Side-chain substitutions in a nanobody against a PqqD family protein

The target is a PqqD family protein from Eubacteriales.

Target sequence: MQIKPGFAMRKIAGSNIVVPVGAASSDFNGMITLNDTGAFLWNCFLQPTTEAQVVEALMNEYEVERQRAAADVAHFAALLRENDLLAE

Starting nanobody, numbered sequentially rather than by an antibody scheme: DVQLVESGGGLVQPGGSLRLSCAYSGSTLRVVAVDWYRQAPGKERELVAGIRFGRGGGADSTNYADSVKGRFTISRDSAKNTVYLQMNSLKPEDTAVYYCNALMEAPFMGIYYWGQGTQVTVSS

Predicted starting complex, target first:
Amino acid sequence: MQIKPGFAMRKIAGSNIVVPVGAASSDFNGMITLNDTGAFLWNCFLQPTTEAQVVEALMNEYEVERQRAAADVAHFAALLRENDLLAE
Amino acid sequence: DVQLVESGGGLVQPGGSLRLSCAYSGSTLRVVAVDWYRQAPGKERELVAGIRFGRGGGADSTNYADSVKGRFTISRDSAKNTVYLQMNSLKPEDTAVYYCNALMEAPFMGIYYWGQGTQVTVSS
Repeated sequence: MQIKPGFAMRKIAGSNIVVPVGAASSDFNGMITLNDTGAFLWNCFLQPTTEAQVVEALMNEYEVERQRAAADVAHFAALLRENDLLAE
Repeated sequence: DVQLVESGGGLVQPGGSLRLSCAYSGSTLRVVAVDWYRQAPGKERELVAGIRFGRGGGADSTNYADSVKGRFTISRDSAKNTVYLQMNSLKPEDTAVYYCNALMEAPFMGIYYWGQGTQVTVSS
């Protein structure tokens, strides 16, 4: 799974803002905001990956136990999927 | 799929009333705020009214543009997943396409979605 092409993330005034660029702006009528953990997870999904690989990455970056990390990654992936942001 | 659908627009005479609805569905994200914007031909899109949903039993908070204060009322029905804009004492200057904009939040992520718009025309 991987985030679809055509989104740019920028840090503006302490917030991570994701907007569609190019052709994606006609397919996505919205804007995404991410906290720092959300931005980390977003970047993990920019490359082909699995939920399990992202769980390992999250645990390596943060002090979080595996059960919590797995729940957070599954929830984040579900949000991406629900909003048609994932290529499977 | 997430859907955000405006309805209730139409043609009305000056001094008349309309109630717009913004229905939201298809998301596991919690809707925490809804704003109404409007855009008249040749003008910029402008904020009309907003509602911020109260947390933990707290009351909702609302805000209005000066041009509509006292005439428009924003409210919601959480059982129907719908936000309303009651527009009274309508004027020709209120003629515009009205859009709802919803903020949906979860841990780590927020998403602002736009509706497709509904036309309001105030004319004799």

All structures and binding outcomes here are computed predictions, not measurements.

The first variant changed the binder's tyrosine 112 to leucine, in CDR3, and was expected to bind more tightly than the starting design. Tyr112 had formed a backbone hydrogen bond with the target's Met31 and rested against Met31 and Thr33. Leucine kept the bond without those side-chain contacts. Elsewhere, the binder's Thr28 settled against target Glu82, while its Ser27 lost a hydrogen bond to Glu82 and its Trp114 lost some contact with target Asn29. The contacts do not readily explain the gain, though a smaller side chain may sit more easily beside the target's strand. This variant became the current lead.

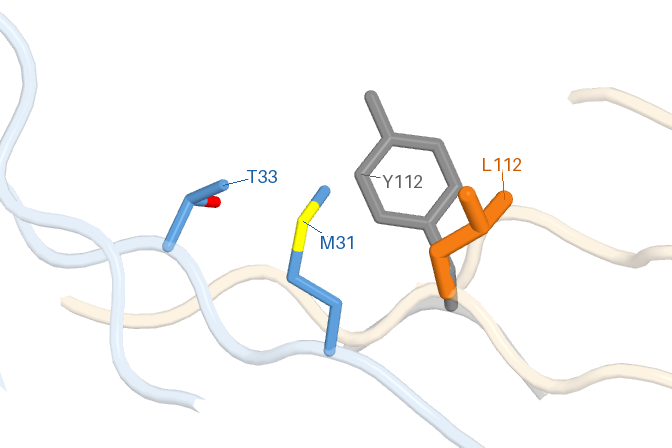
Tyrosine 112 to leucine, with the old side chain in gray, the new one in orange, and target residues Met31 and Thr33 in blue. Each close-up shows one of several predicted models, with close polar atoms joined by dashes; the text follows the consensus of the predictions, so the two can differ.

Changing glycine 110 to methionine, also in CDR3, yielded a binder predicted to grip the target more firmly than the current lead. Methionine preserved the backbone pairing with target Thr33, although an additional hydrogen bond from glycine to that residue disappeared, and the binder's Phe108 gained contact with target Leu41. The new side chain found no partner of its own. Glycine is very flexible, so replacing it may have favored the extended shape needed for strand pairing. Met110 was carried forward alongside Leu112.

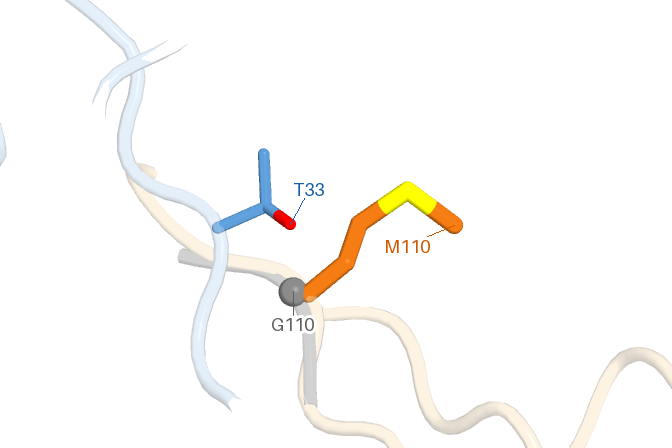
Glycine 110 to methionine, beside target Thr33.

Substituting the neighboring isoleucine 111 with proline appeared to impair predicted binding. Isoleucine had nestled against the target's Ile32 and Asn83, whereas proline only grazed those residues and Met31. The binder's Leu112 picked up contact with Met31, evidently too little to compensate. Proline probably filled the space less well, and its ring suits the middle of a paired strand poorly. Ile111 stayed.

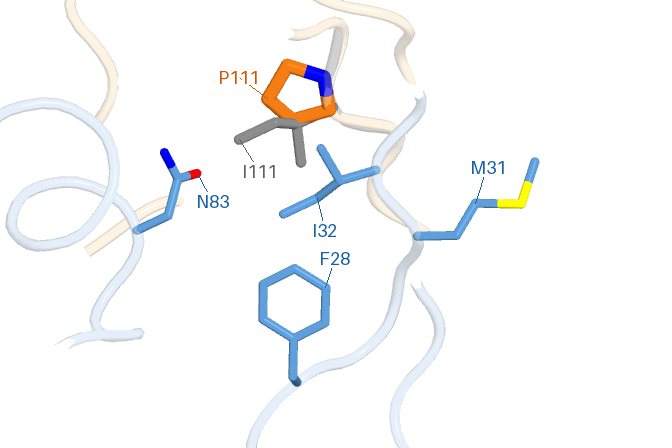
Isoleucine 111 to proline, with target Phe28, Met31, Ile32 and Asn83.

For methionine 110 to histidine, the computed affinity showed no real departure from the current lead. Both residues made the same backbone hydrogen bond with target Thr33. That such different side chains performed alike fits the idea that this position contributes mainly through its backbone. Methionine was retained.

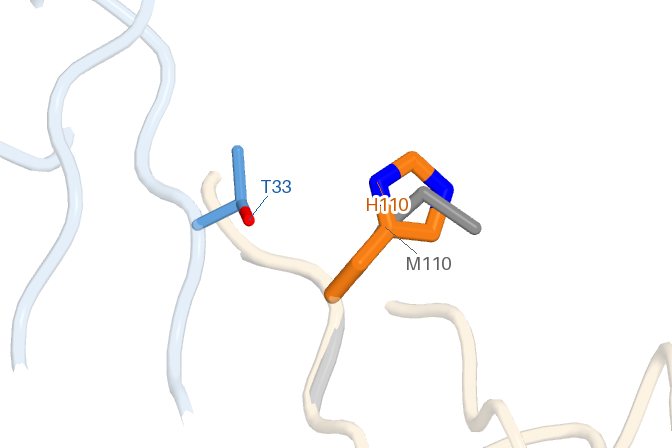
Methionine 110 to histidine, next to target Thr33.

After changing leucine 112 to tryptophan, predicted binding was greatly reduced. The backbone hydrogen bond with target Met31 survived, so no lost contact accounts for the drop. The large, rigid indole gained no steady contact and may have been awkward to accommodate beside the paired strands. The current lead kept leucine.

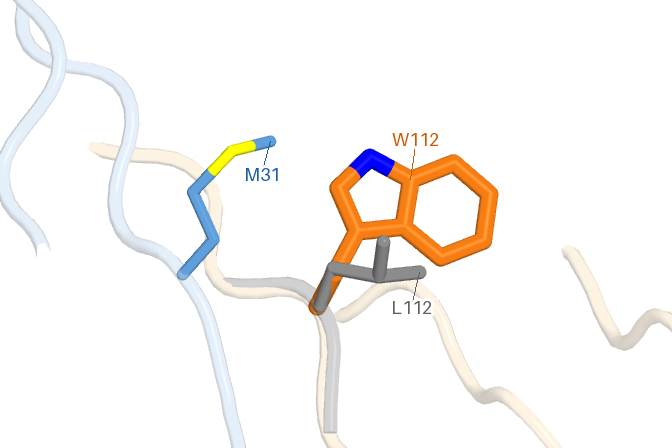
Leucine 112 to tryptophan, beside target Met31.

With phenylalanine 108 changed to alanine in CDR3, the binder was expected to bind much less tightly. The phenyl ring had lain among Thr37, Leu41, Asp72 and Phe76, in a pocket between target helices. Of these, alanine reached only Phe76. It kept the backbone hydrogen bond with target Asn35, and the binder's Pro107 added another to that residue, but these apparently could not make up for a largely emptied pocket. The substitution was dropped.

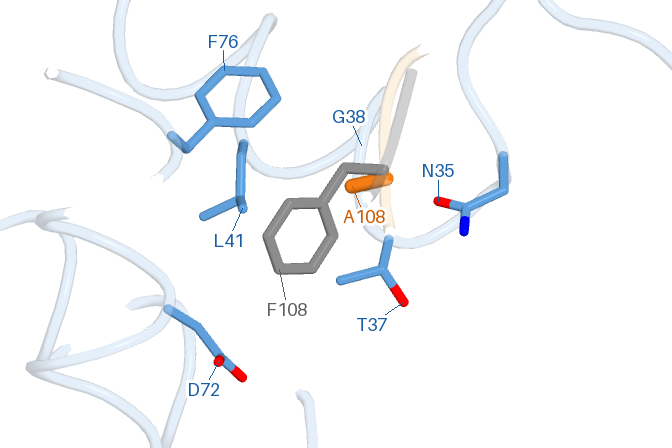
Phenylalanine 108 to alanine, among target Asn35, Thr37, Gly38, Leu41, Asp72 and Phe76.

Returning leucine 112 to tyrosine, now with Met110 present, gave a binder modelled to hold the target less firmly. Tyrosine maintained the backbone bond and regained side-chain contact with target Met31, so extra contact again failed to mean a better prediction. Together with the tryptophan result, this suggested that bulky aromatics fit here less well than leucine, which remained in place.

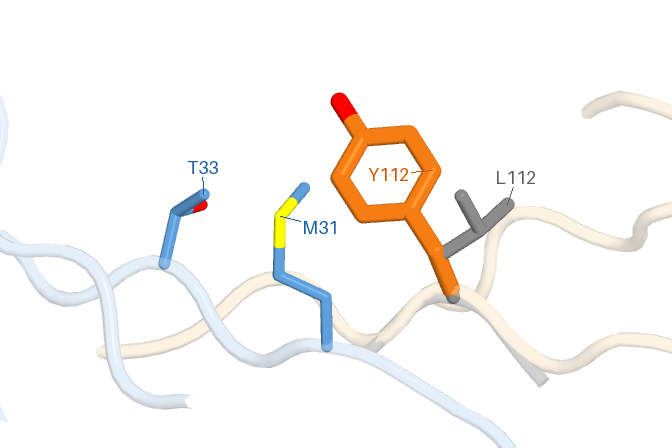
Leucine 112 to tyrosine, with target Met31 and Thr33.

Changing phenylalanine 108 to methionine appeared to have little effect on predicted binding. Methionine preserved the backbone bond to target Asn35, reached Thr37, Leu41, Asp72 and Phe76 as the ring had, and also leaned on Asn35. The pocket therefore seemed to need hydrophobic bulk more than aromaticity. With no clear gain, Phe108 was kept.

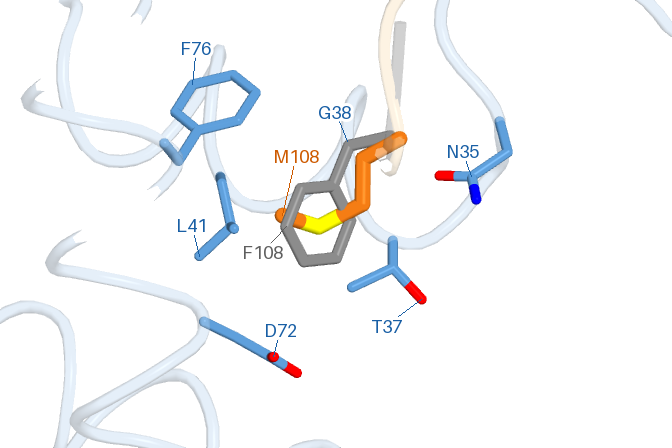
Phenylalanine 108 to methionine, surrounded by target Asn35, Thr37, Gly38, Leu41, Asp72 and Phe76.

For leucine 29 to methionine, in CDR1, the predicted affinity was a large improvement over the current lead. Both side chains only brushed the target's Leu79, Glu82 and Asn83, and the binder's Met109 actually lost contact with target Ile32. The contacts leave this result unexplained. Flexible, unbranched methionine might let CDR1 settle better near the end of the target helix, but that is conjecture. Met29 joined Met110 and Leu112 in the current lead.

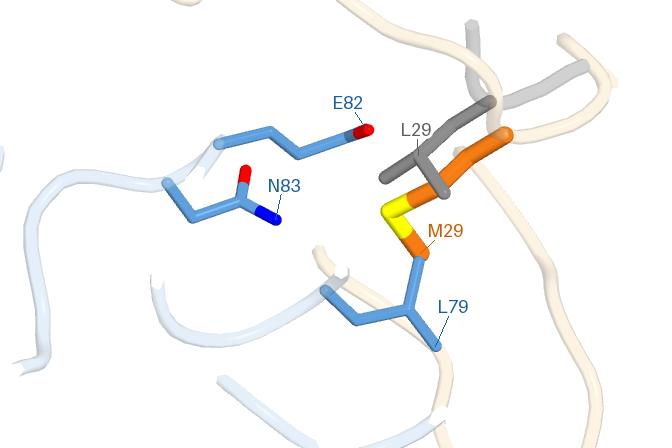
Leucine 29 to methionine, near target Leu79, Glu82 and Asn83.

Modelled binding after changing threonine 28 to aspartate, also in CDR1, was reduced. Threonine had lain against target Glu82 and hydrogen-bonded to it through both backbone and side chain. Aspartate lost these interactions and placed a negative charge near the glutamate. Trading a hydroxyl donor for a repelling carboxylate is a likely cause, and Thr28 stayed.

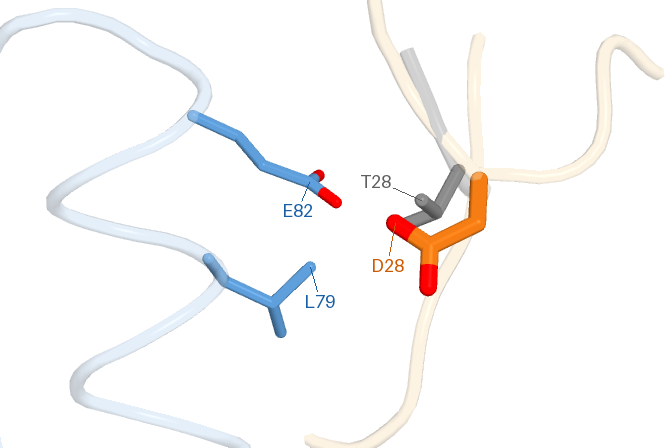
Threonine 28 to aspartate, with target Leu79 and Glu82.

With leucine 112 changed to tryptophan again, this time alongside Met29, the binder was expected to bind less tightly. The backbone bond with target Met31 persisted, and the binder's Phe108 gained contact with target Asn35, neither of which explains a decline. The penalty was less severe than before, but its direction held in both backgrounds, supporting the preference for leucine. Tryptophan was again set aside.

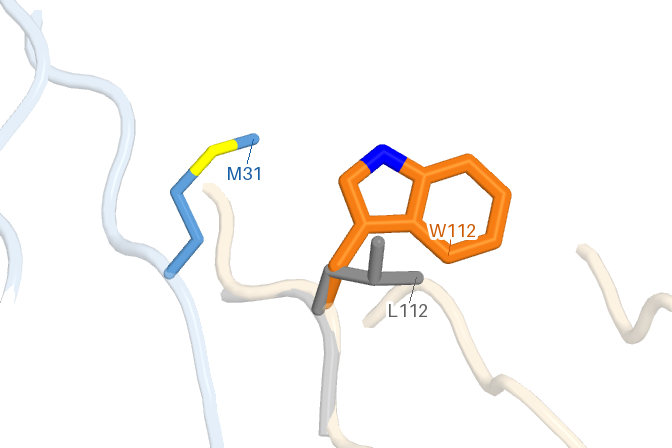
Leucine 112 to tryptophan in the Met29 background, beside target Met31.

Changing alanine 106 to glycine in CDR3 yielded a binder predicted to grip about as firmly as the current lead. Alanine's methyl group had touched target Leu79, while glycine had no lasting contact. Meanwhile, the binder's Phe108 reached target His75 and its Met109 regained target Ile32. Either the methyl contributed little or these adjustments offset its removal. Alanine was retained.

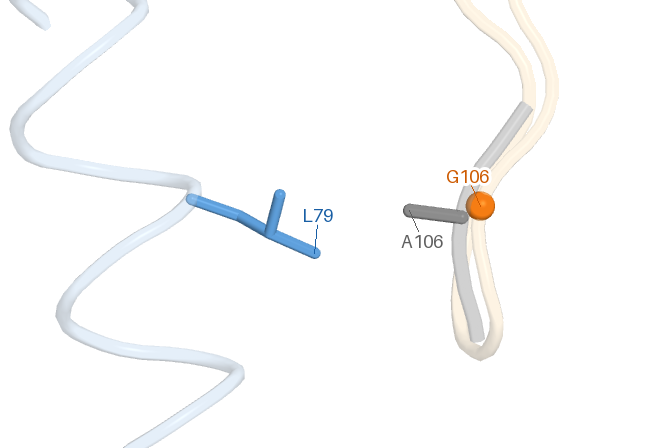
Alanine 106 to glycine, near target Leu79.

Substituting tyrosine 113 with leucine, at the end of CDR3, appeared to leave predicted binding essentially unchanged. Leucine still rested against target Phe28 but could not reproduce tyrosine's hydrogen bond to Asn83. In the binder's framework, Trp114 lost a hydrogen bond to target Asn29, while Val2 gained a backbone bond and close contact with target Glu82. The tyrosine hydroxyl thus seemed dispensable, at least with that compensation. The current lead kept Tyr113.

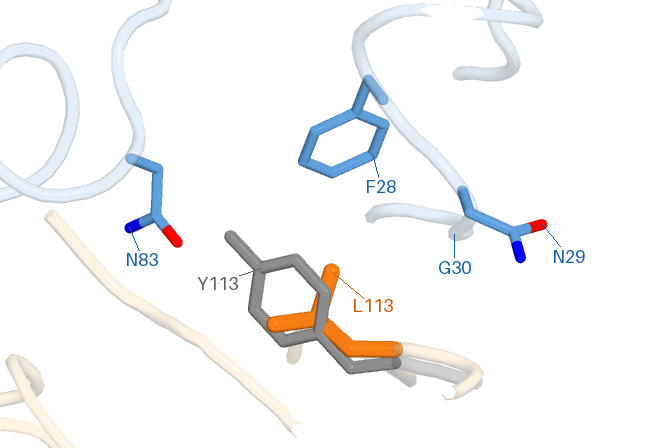
Tyrosine 113 to leucine, with target Phe28, Asn29, Gly30 and Asn83.

For phenylalanine 108 to glutamate, the computed affinity declined. Glutamate maintained the backbone bond with target Asn35 and contacts with Thr37, Gly38 and Phe76, but it lost Leu41 and brought its negative charge close to Asp72. Its longer side chain may have filled some of the space that alanine left empty, yet a carboxylate is a poor match for a largely hydrophobic pocket with an acidic rim. It was not adopted.

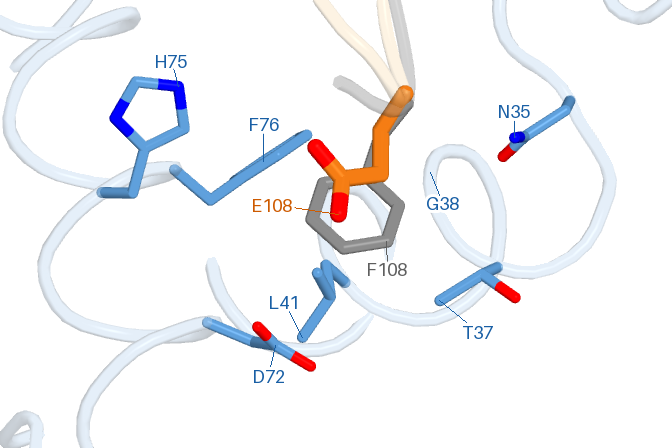
Phenylalanine 108 to glutamate, among target Asn35, Thr37, Gly38, Leu41, Asp72, His75 and Phe76.

Predicted binding after changing proline 107 to arginine, in CDR3, was about the same. Arginine preserved proline's contact with target His75 and added a salt bridge to Asp72, while the binder's Val2 formed a backbone bond with target Glu82. Surface salt bridges often bring little net benefit, because the charges must shed water and a long side chain must hold still. That may have applied here, and proline stayed.

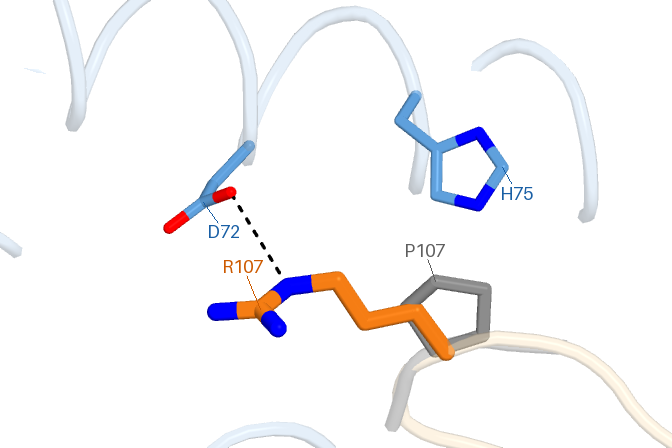
Proline 107 to arginine, with target Asp72 and His75.

With methionine 29 changed to tryptophan, the binder was expected to bind far less tightly. Tryptophan pressed against target Leu79, which methionine had only skimmed. The binder's Met109 regained target Ile32, but its Ile111 lost target Asn83. These shifts hardly explain so large a drop, although the rigid ring may have crowded the meeting point of CDR1, CDR3 and the target helix. Met29 was kept.

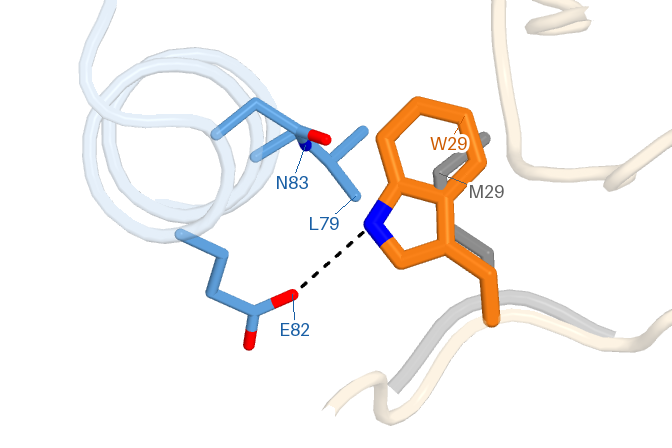
Methionine 29 to tryptophan, near target Leu79, Glu82 and Asn83.

Changing glycine 26 to methionine in CDR1 produced a binder modelled to hold the target about as firmly. Both residues made only marginal contact with target Glu82. At the fringe of the interface, the added side chain probably had nothing to bury itself against. Glycine remained.

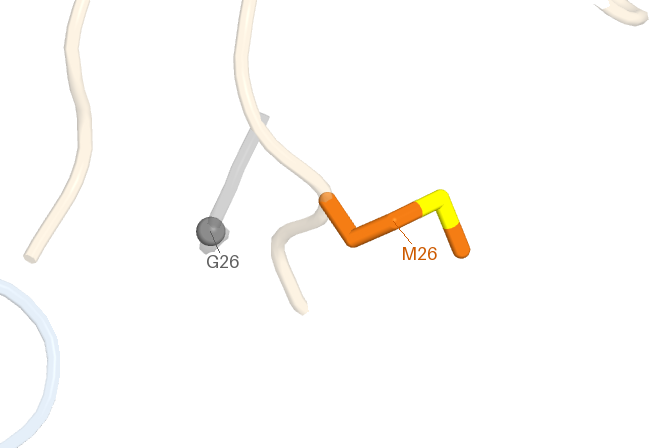
Glycine 26 to methionine, with no target residue close enough to be drawn.

Substituting proline 107 with glycine appeared to weaken predicted binding. Glycine gave up the contact with target His75 and only just reached Asn35. The binder's Phe108 picked up His75 and its Val2 engaged target Glu82, but its Ile111 and Tyr113 lost their close contacts with target Asn83 and Phe28, respectively. Since arginine had been tolerated, the likely problem was having no side chain here, which left His75 less well covered and may have loosened the loop. Pro107 was retained.

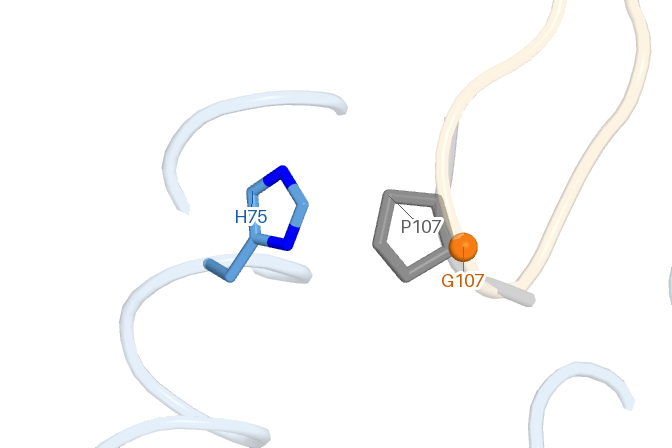
Proline 107 to glycine, beside target His75.

The best design overall combined leucine 29 to methionine, glycine 110 to methionine and tyrosine 112 to leucine. It was predicted to bind far better than the starting nanobody, with a confidently modelled interface.

Final sequence: DVQLVESGGGLVQPGGSLRLSCAYSGSTMRVVAVDWYRQAPGKERELVAGIRFGRGGGADSTNYADSVKGRFTISRDSAKNTVYLQMNSLKPEDTAVYYCNALMEAPFMMILYWGQGTQVTVSS

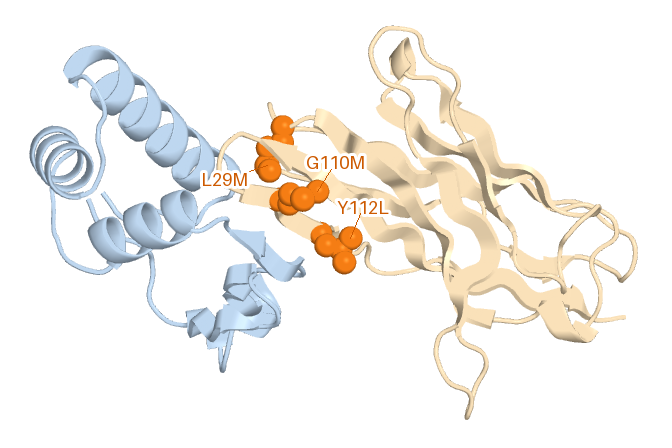
The whole final complex, with the target in pale blue, the binder in pale orange and the side chains that differ from the start as orange spheres.

The predictions favor a binder whose CDR3 runs as a strand alongside the target, with the backbones of binder positions 108, 110, 112 and framework 114 bonded to target Asn35, Thr33, Met31 and Asn29. Position 108 calls for a large hydrophobic side chain, phenylalanine or methionine, in the pocket around target Leu41 and Phe76. Binder Met109 and Ile111 supply further nonpolar contact, the former with target Leu34, Phe76 and Leu79 and the latter with Ile32 and Asn83. Methionine or histidine suits position 110, leucine suits 112, and proline or arginine at 107 covers target His75. In CDR1, the predictions favor threonine at 28 to hydrogen-bond with target Glu82 and strongly favor methionine at 29, for reasons that remain unclear. Binder positions 26, 106 and 113 tolerated the substitutions tried.

The predictions argue against acidic residues facing target Asp72 or Glu82, a small side chain at binder position 108, glycine at 107 or 110, proline at 111, tryptophan at 29, and bulky aromatics at 112.